Researcher: The target is RNA 2',3'-cyclic phosphodiesterase from Synergistota: MPSFSGVLLRTFVCISIPKPQLKVLSGWLSARRRDSHEFRWASPETMHITIKFCGERPPETVDLFLENLKNIRNRGPFEINIKGIGGFPDLIRPKVLWAGVGGDTEALSDIRNEVEKAAHRAFIPGENKKYTPHITLGRRNSDRALTQEALLPMQRTQPFTEPWTVTEIILMRSELSLTGPRYTPLGLFKI

The starting minibinder is: MKTKIRIRKHKDGIIIEIKKGDRDIYIYIKGDEVAVSYVDDKNEPRVEHYTLEEFLENIEEIIS

In silico complex, binder last:
Amino acid sequence: MPSFSGVLLRTFVCISIPKPQLKVLSGWLSARRRDSHEFRWASPETMHITIKFCGERPPETVDLFLENLKNIRNRGPFEINIKGIGGFPDLIRPKVLWAGVGGDTEALSDIRNEVEKAAHRAFIPGENKKYTPHITLGRRNSDRALTQEALLPMQRTQPFTEPWTVTEIILMRSELSLTGPRYTPLGLFKI
Amino acid sequence: MKTKIRIRKHKDGIIIEIKKGDRDIYIYIKGDEVAVSYVDDKNEPRVEHYTLEEFLENIEEIIS
């Protein structure tokens, strides 16, 4: 049973969202906060598109992953936008409310596959689940259906942004704090 | 088919990369701990952990 040292780093690989698109999401969230008090709403500063959650890993594993991520090449640039709304497990009873991703989602999936290969060579377990690119907007601890007052505005006016060009991915460290997660970039990698 | 092996240091351990045809096997050894990454016969990525003794006792099967 392996144990590579005491301190573990919690990390994920992501794509940042540019300020213009964040402004659109922020406006959407401000309107929805008035429609529902059931969600712990994400702050714009923490919003991102997750490519891979890596979990808690020893620093030497994270360092190896950083090395491997540098070798991802010729996968970009590509264009994506924010488009649509969804929920996990669904939009009627969401534990997680999310904005969807449109545009060149095949390129995004290809980057995800390369990140999985880089993680594999760094001894970070892979996932067999289908990749659904998304941006977490809020979380709730209820299994009840959303009220119509909360749901109808979401369905009627869904997030939609102009596209942007993705040129890099980020390995992000996540730490728990009293006010929510604190993110620190460990490396930026051009694609 | 030709087997290619690369060995390098990483922190206080070593990494062994074995390429056999279309198979890639990655091994990280640090002290008594060993991690092995490979793709199984169902084409699924696997990461497995051993003690050094377990790894050495099963090395032929692991790298085959």
């Amino acid at each position: 049973m392996p144990s590579f040292s005491g301190v573990l780093l919690r990390t994920f690989v992501c794509i940042s969202i540019p300020k213009p698109q964040l402004k659109v999401l922020s406006g959407w969230l401000s309107a929805r906060r008035r429609d529902s008090h059931e969600f712990r709403w994400a702050s714009p500063e923490t919003m991102h598109i997750t490519i891979k959650f890596c979990g808690e890993r020893p620093p030497e594993t994270v360092d190896l992953f950083l090395e491997n991520l540098k070798n991802i090449r010729n996968r970009g640039p590509f264009e994506i936008n924010i488009k649509g709304i969804g929920g996990f497990p669904d939009l009627i009873r969401p534990k997680v409310l999310w904005a969807g991703v449109g545009g060149d989602t095949e390129a995004l999936s290809d980057i995800r596959n390369e990140v999985e290969k880089a993680a594999h060579r760094a001894f970070i377990p892979g996932e067999n689940k289908k990749y659904t690119p998304h941006i977490t907007l809020g979380r709730r601890n209820s299994d009840r259906a959303l009220t119509q007052e909360a749901l109808l505005p979401m369905q009627r006016t869904q997030p939609f942004t102009e596209p942007w060009t993705v040129t890099e991915i980020i390995l992000m460290r996540s730490e728990l704090s009293l006010t929510g997660p604190r993110y620190t970039p460990l490396g930026l990698f051009k694609i | 088919m030709k087997t290619k092996i690369r060995i390098r240091k990483h922190k206080d351990g070593i990494i062994i990369e074995i390429k056999k045809g279309d198979r890639d096997i990655y091994i990280y050894i640090k002290g008594d701990e060993v991690a092995v990454s490979y793709v199984d016969d169902k084409n699924e990525p696997r990461v497995e952990h051993y003690t050094l003794e377990e790894f050495l006792e099963n090395i032929e099967e692991i790298i085959s």

Modeller: All structures and outcomes here are computed rather than measured, and real binding may differ.

Researcher: Suppose I introduce Glu33Lys+Glu44Asp into the binder. What happens to binding?

Modeller: Predicted binding stays put, so neither is kept. Glu33 rests against target Ser3 and Phe4, hydrogen-bonding to the latter's backbone; lysine loses that bond and touches target Pro2 and Phe4. Either acid at 44 only grazes target Asn128.

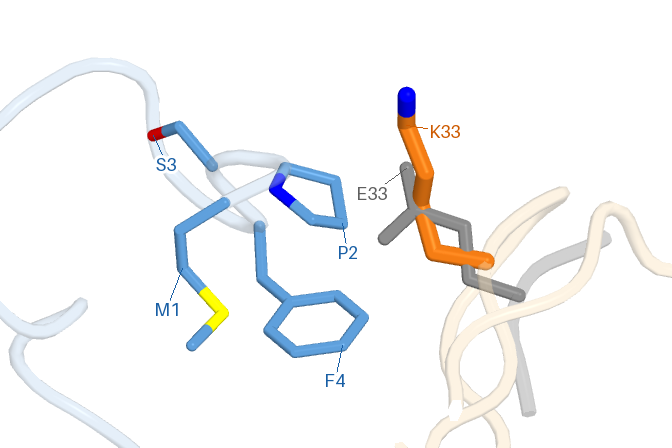
Glu33Lys beside target Pro2, Ser3 and Phe4, with the old side chain gray, the new orange and the target blue. Only one of the repeated predictions is pictured each time, with dashes for its possible hydrogen bonds; a bond that most other predictions lack is treated as absent in the text.

Researcher: Would Ala35Thr compromise the binder's hold?

Modeller: Yes, the predicted hold weakens. Ala35, on strand 4, sits against target Phe4 and Phe123. Threonine gives no reliable pose; its polar, branched side chain may suit those rings poorly.

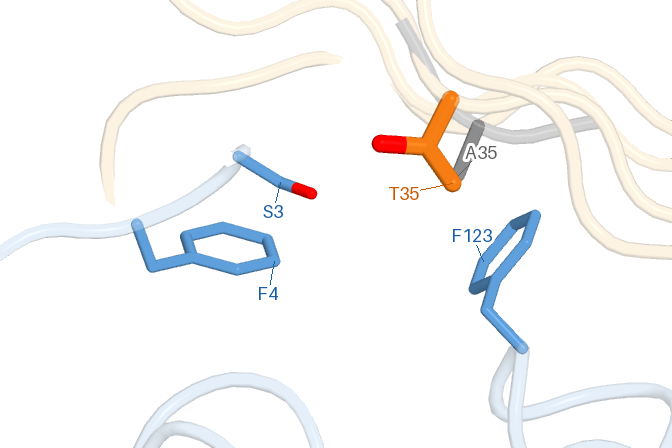
Ala35Thr with target Phe4 and Phe123.

Researcher: What does Val39Pro do to affinity?

Modeller: Reduces it, as modelled. Val39 hardly reaches target His120, and the variant cannot be placed confidently. Proline lacks a backbone NH and may disturb strand 4.

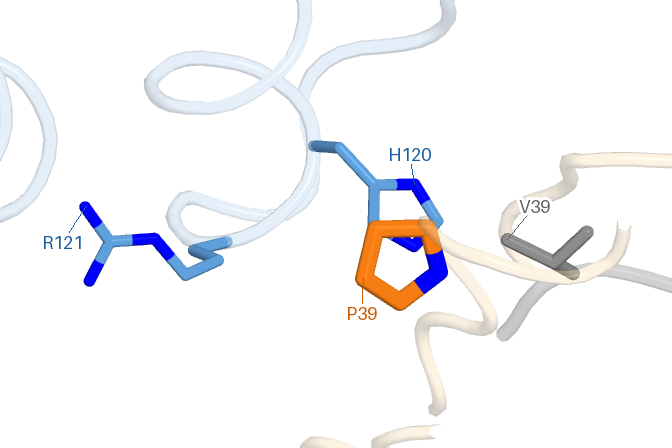
Val39Pro overlaid on the earlier pose, near target His120 and Arg121.

Researcher: What happens with Arg8Met+Lys11Asn?

Modeller: Predicted binding decreases. Binder Arg8 and Lys11 form salt bridges with target Glu67 and Asp63, respectively. Neutral replacements cannot, which probably matters, though the new pose is uncertain and the two effects are inseparable.

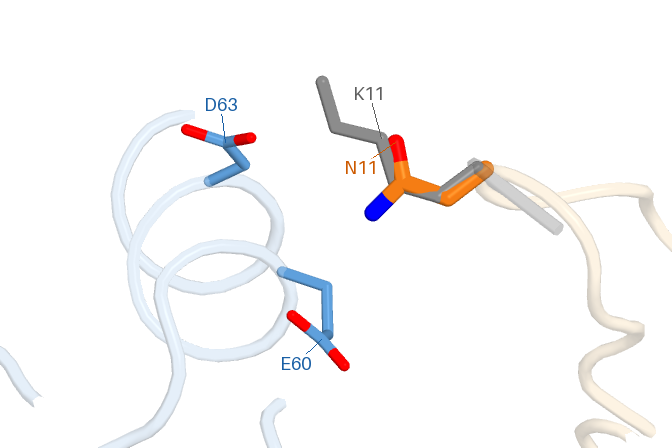
Lys11Asn with target Glu60 and Asp63.

Researcher: Would Ala35Val+Val36Ile loosen the hold?

Modeller: Yes, that is the prediction, and no dependable pose emerges. Valine's branching might crowd target Phe4 and Phe123 where alanine fits, but the change at Val36, which just brushes that Phe123, could contribute.

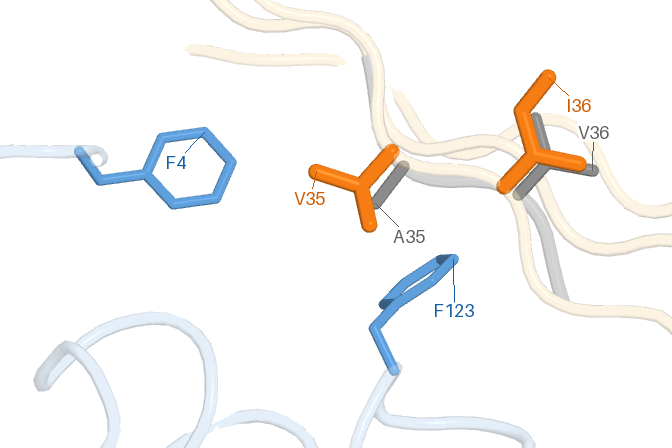
Ala35Val+Val36Ile with target Phe4 and Phe123.

Researcher: How does Pro45Val affect affinity?

Modeller: It raises predicted affinity, and this becomes the working design. Proline scarcely meets target His120; valine lies against His120 and Pro125 and makes a backbone-to-backbone hydrogen bond with target Gly126, suggesting strand 5 settles closer. Elsewhere, binder Glu17 gains a salt bridge to target Arg121 and binder Asp24 a backbone hydrogen bond to target His120, while binder His10 loses its bond to target Glu60.

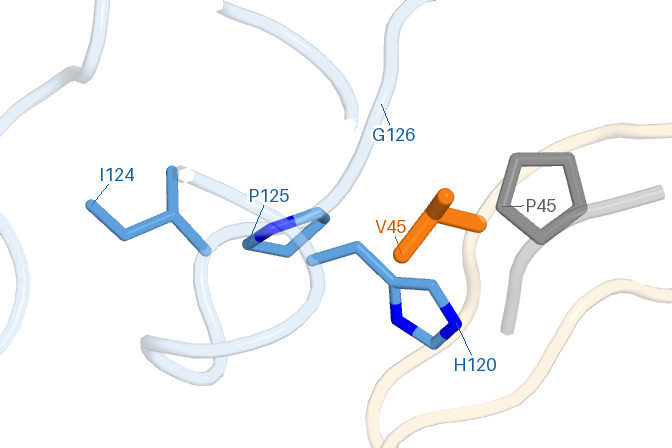
Pro45Val with target His120, Pro125 and Gly126.

Researcher: Suppose I add Tyr38His+Glu44Lys?

Modeller: Predicted binding decreases sharply, leaving no trustworthy pose. In the working design, Glu44 hydrogen-bonds to the backbone of target Asn128, while Tyr38 skims target His120. Reversing the charge at 44 may hurt, but neither substitution is isolated.

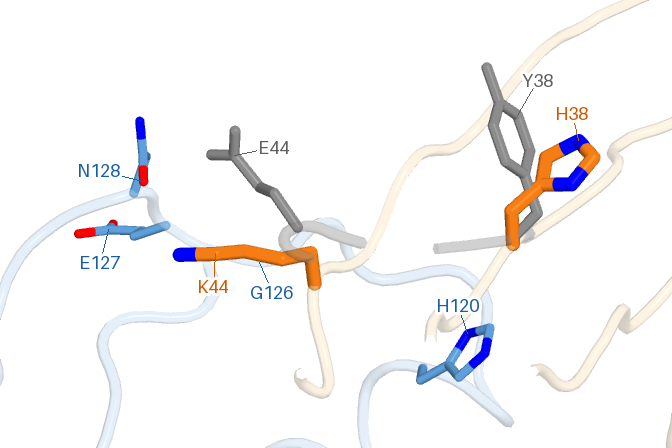
Tyr38His+Glu44Lys overlaid on the earlier pose, near target His120 and Asn128.

Researcher: Would His10Tyr compromise the hold?

Modeller: Unlikely; the predicted hold tightens greatly, and Tyr10 joins the working design. On strand 1, histidine only leans on target Leu64. Tyrosine keeps that contact and hydrogen-bonds to the backbone of target Glu60 and Leu64, presumably because its hydroxyl reaches farther toward that helix.

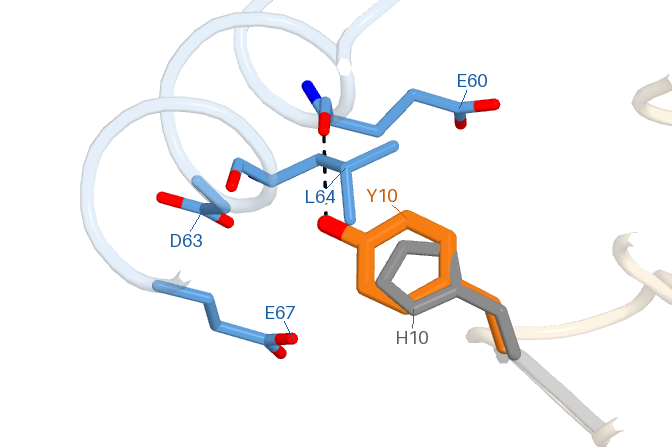
His10Tyr with target Glu60 and Leu64.

Researcher: What does Tyr28Asn do to affinity?

Modeller: Reduces it greatly in the prediction. Tyr28, on strand 3, contacts target Pro2, Glu60 and Phe123, and hydrogen-bonds to that glutamate. Asparagine is probably too small to span them, though its pose is unresolved.

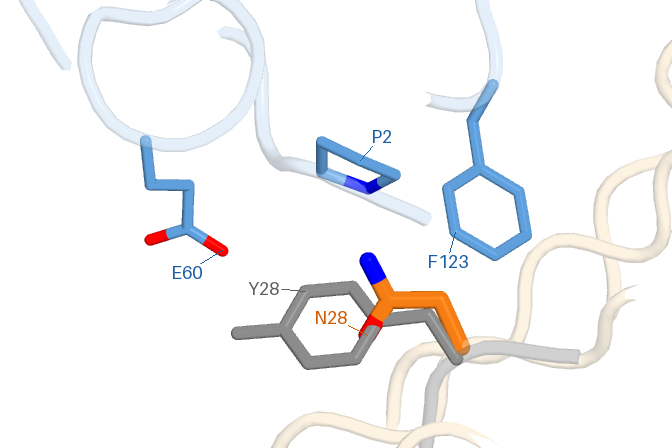
Tyr28Asn overlaid on the earlier pose, with target Pro2, Glu60 and Phe123.

Researcher: What happens if I introduce Tyr38Lys+Glu44Val?

Modeller: Predicted binding increases, and both enter the working design. Glu44 touches only target Asn128, whereas valine lies along the target loop at Gly126, Glu127 and Asn128. Position 38 still just grazes target His120. The broader loop contact may help, but the credit cannot be divided.

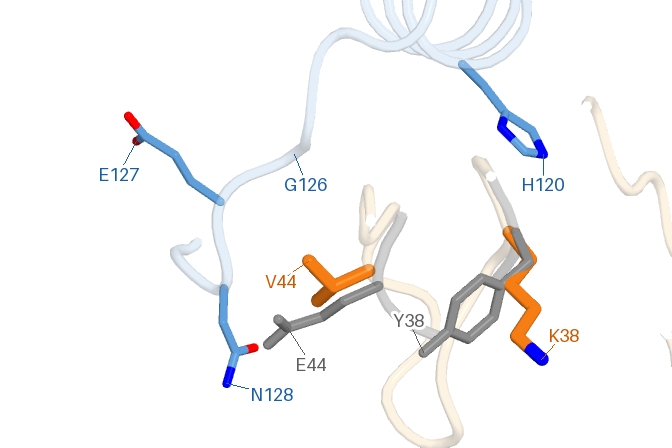
Tyr38Lys+Glu44Val with target His120 and Gly126 through Asn128.

Researcher: Would Arg8Met+Val44Ala weaken the hold?

Modeller: Yes, severely, by prediction. Met8 loses the salt bridge to target Glu67, and Ala44 retains only target Asn128. The bridge from binder Glu17 to target Arg121 also disappears, so lost charge pairing and reduced packing may both count.

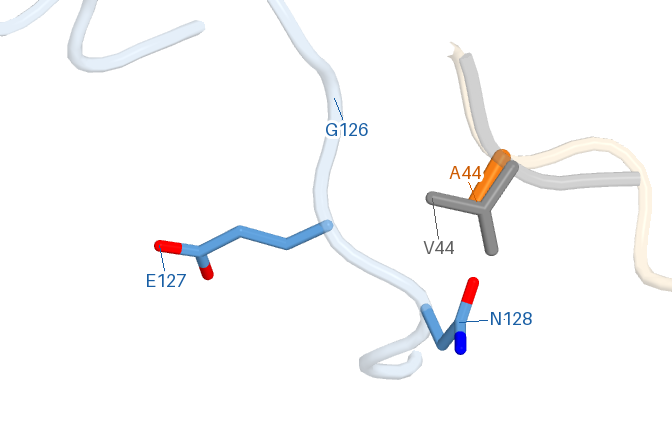
Val44Ala with target Gly126, Glu127 and Asn128.

Researcher: What does Glu17Asp+Lys30Tyr do to affinity?

Modeller: It lowers the computed affinity. Two salt bridges go: binder Glu17 to target Arg121, and binder Lys30 to target Glu60. Aspartate keeps the charge but seems too short to reach, while tyrosine merely brushes target Pro2. Either loss could be responsible.

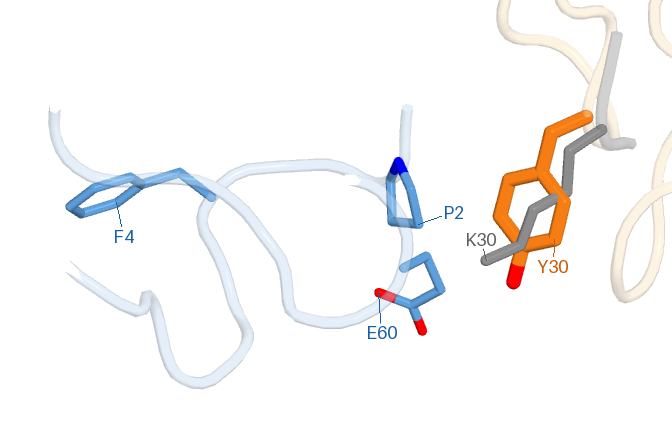
Lys30Tyr with target Pro2, Phe4 and Glu60.

Researcher: Suppose I introduce Arg8Gln?

Modeller: Expected binding decreases steeply. Arginine pairs with target Glu67, but neutral glutamine finds no lasting contact, and binder Glu17 again parts from target Arg121. This single substitution suggests that polarity cannot replace arginine's charge and reach.

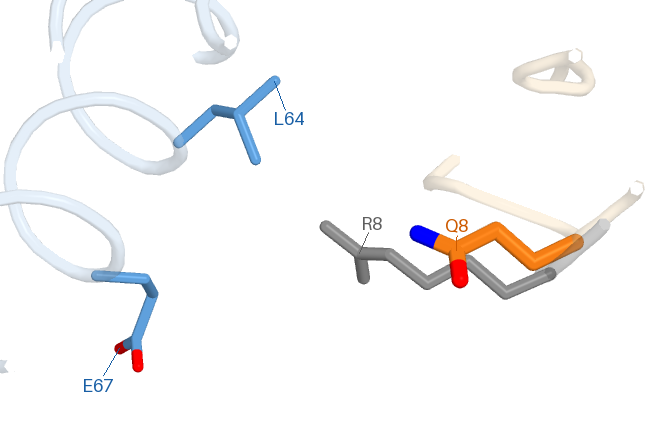
Arg8Gln with target Leu64 and Glu67.

Researcher: Would Tyr10Met compromise the hold?

Modeller: Yes, the modelled hold is far weaker. Methionine still touches target Leu64 but loses both hydrogen bonds to the target backbone, and neighbouring binder Lys11 loses its bridge to target Asp63. Hydrophobic contact alone appears insufficient.

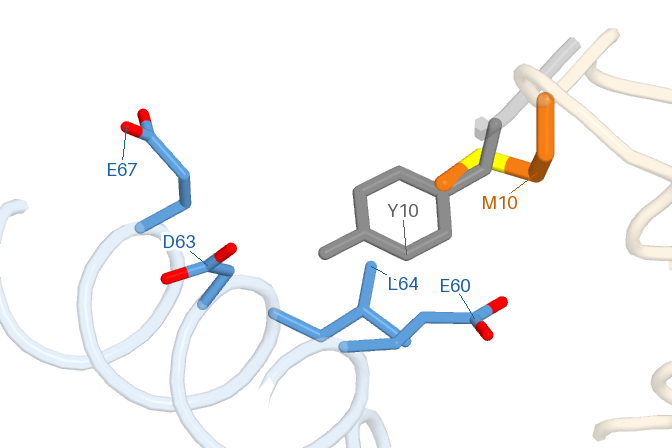
Tyr10Met with target Glu60, Asp63 and Leu64.

Researcher: How does Ala35Met affect affinity?

Modeller: It leaves predicted affinity about the same, so alanine stays. Ala35 now contacts only target Phe123; methionine adds target Phe4 without evident benefit. Since a long, flexible chain fits, the earlier trouble with threonine, and perhaps valine, may reflect branching near the backbone more than size.

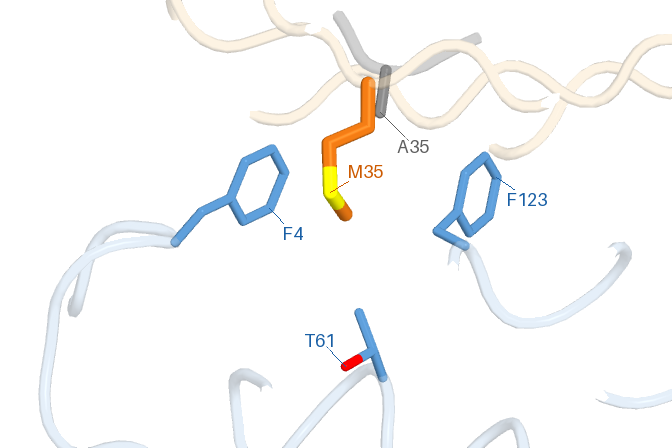
Ala35Met with target Phe4 and Phe123.

Researcher: What happens to binding with Val44Asp?

Modeller: It is predicted to stay put, and valine remains. Aspartate gives up target Gly126, keeps Glu127 and hydrogen-bonds to the backbone of target Asn128. That polar contact may offset the lost packing.

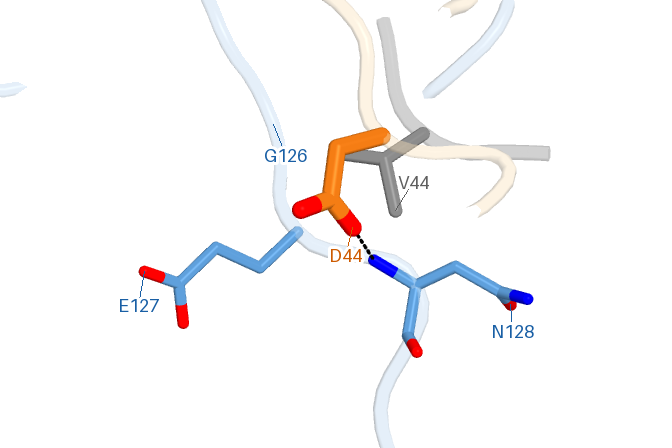
Val44Asp with target Gly126, Glu127 and Asn128.

Researcher: Would the reversion Val45Pro loosen the hold?

Modeller: Unlikely; the predicted hold is much the same, and Val45 stays. Proline loses target Pro125 but keeps His120 and the backbone bond to target Gly126. That bond therefore does not require valine; perhaps the intervening substitutions now help position the strand.

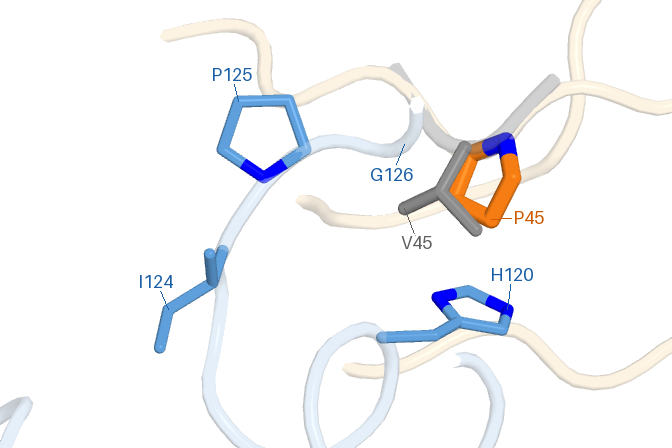
Val45Pro with target His120, Pro125 and Gly126.

Researcher: What does Glu17Asn+Lys38His do to affinity?

Modeller: It greatly reduces predicted affinity, and the binder sits differently. Asn17 meets target Phe123 instead of pairing with target Arg121, and His38 makes no stable contact where lysine grazed target His120. The lost bridge is a plausible cause, but His38 may contribute.

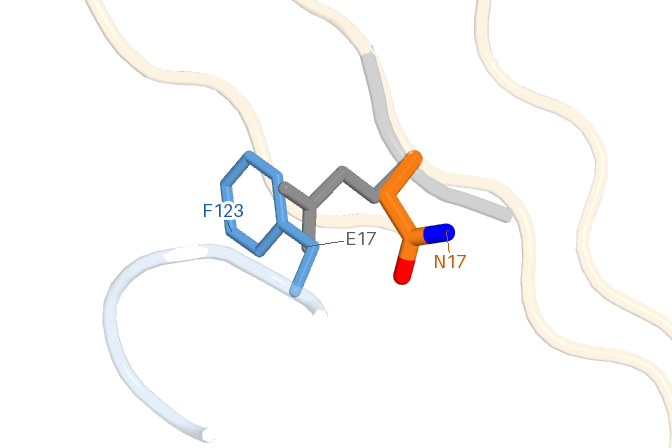
Glu17Asn near target Phe123, with the old binder overlaid on the new pose.

Researcher: Which design comes out best overall?

Modeller: The one carrying His10Tyr+Tyr38Lys+Glu44Val+Pro45Val, predicted to bind far better than the start, with a confidently modelled interface: MKTKIRIRKYKDGIIIEIKKGDRDIYIYIKGDEVAVSKVDDKNVVRVEHYTLEEFLENIEEIIS

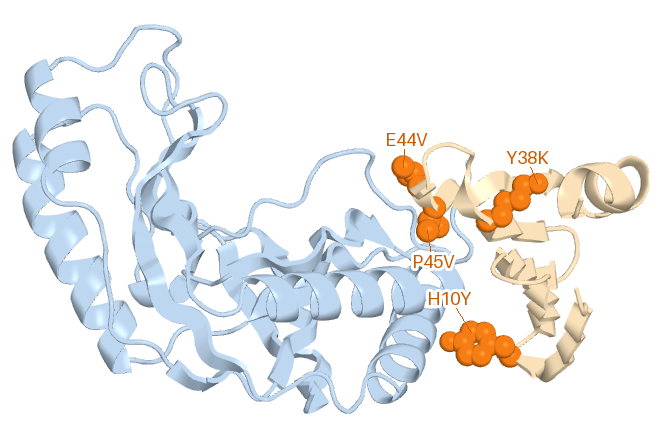
The final complex, with the target pale blue, the binder pale orange and changed side chains as orange spheres.

Researcher: What does this target want from a binder?

Modeller: Along the target helix bearing Glu60, Asp63 and Glu67, the predictions favor positive partners: binder Lys30, Lys11 and, most clearly, Arg8. They also favor tyrosines at binder positions 10 and 28, which combine packing with hydrogen bonds, and a glutamate at 17, long enough to reach target Arg121.

Target Phe123 is covered by binder residues including Tyr26, Tyr28, Ala35 and Val47, with methionine also tolerated at 35. The target loop from Pro125 to Asn128 accepts valine or aspartate at binder position 44, and valine or, in the final setting, proline at 45.

The predictions disfavor neutralizing Arg8, replacing Tyr10 or Tyr28 with nonaromatic residues, threonine at 35 and proline at 39. Shorter side chains at 17, valine at 35, histidine at 38 and lysine or alanine at 44 also look risky, although each appears only alongside another substitution.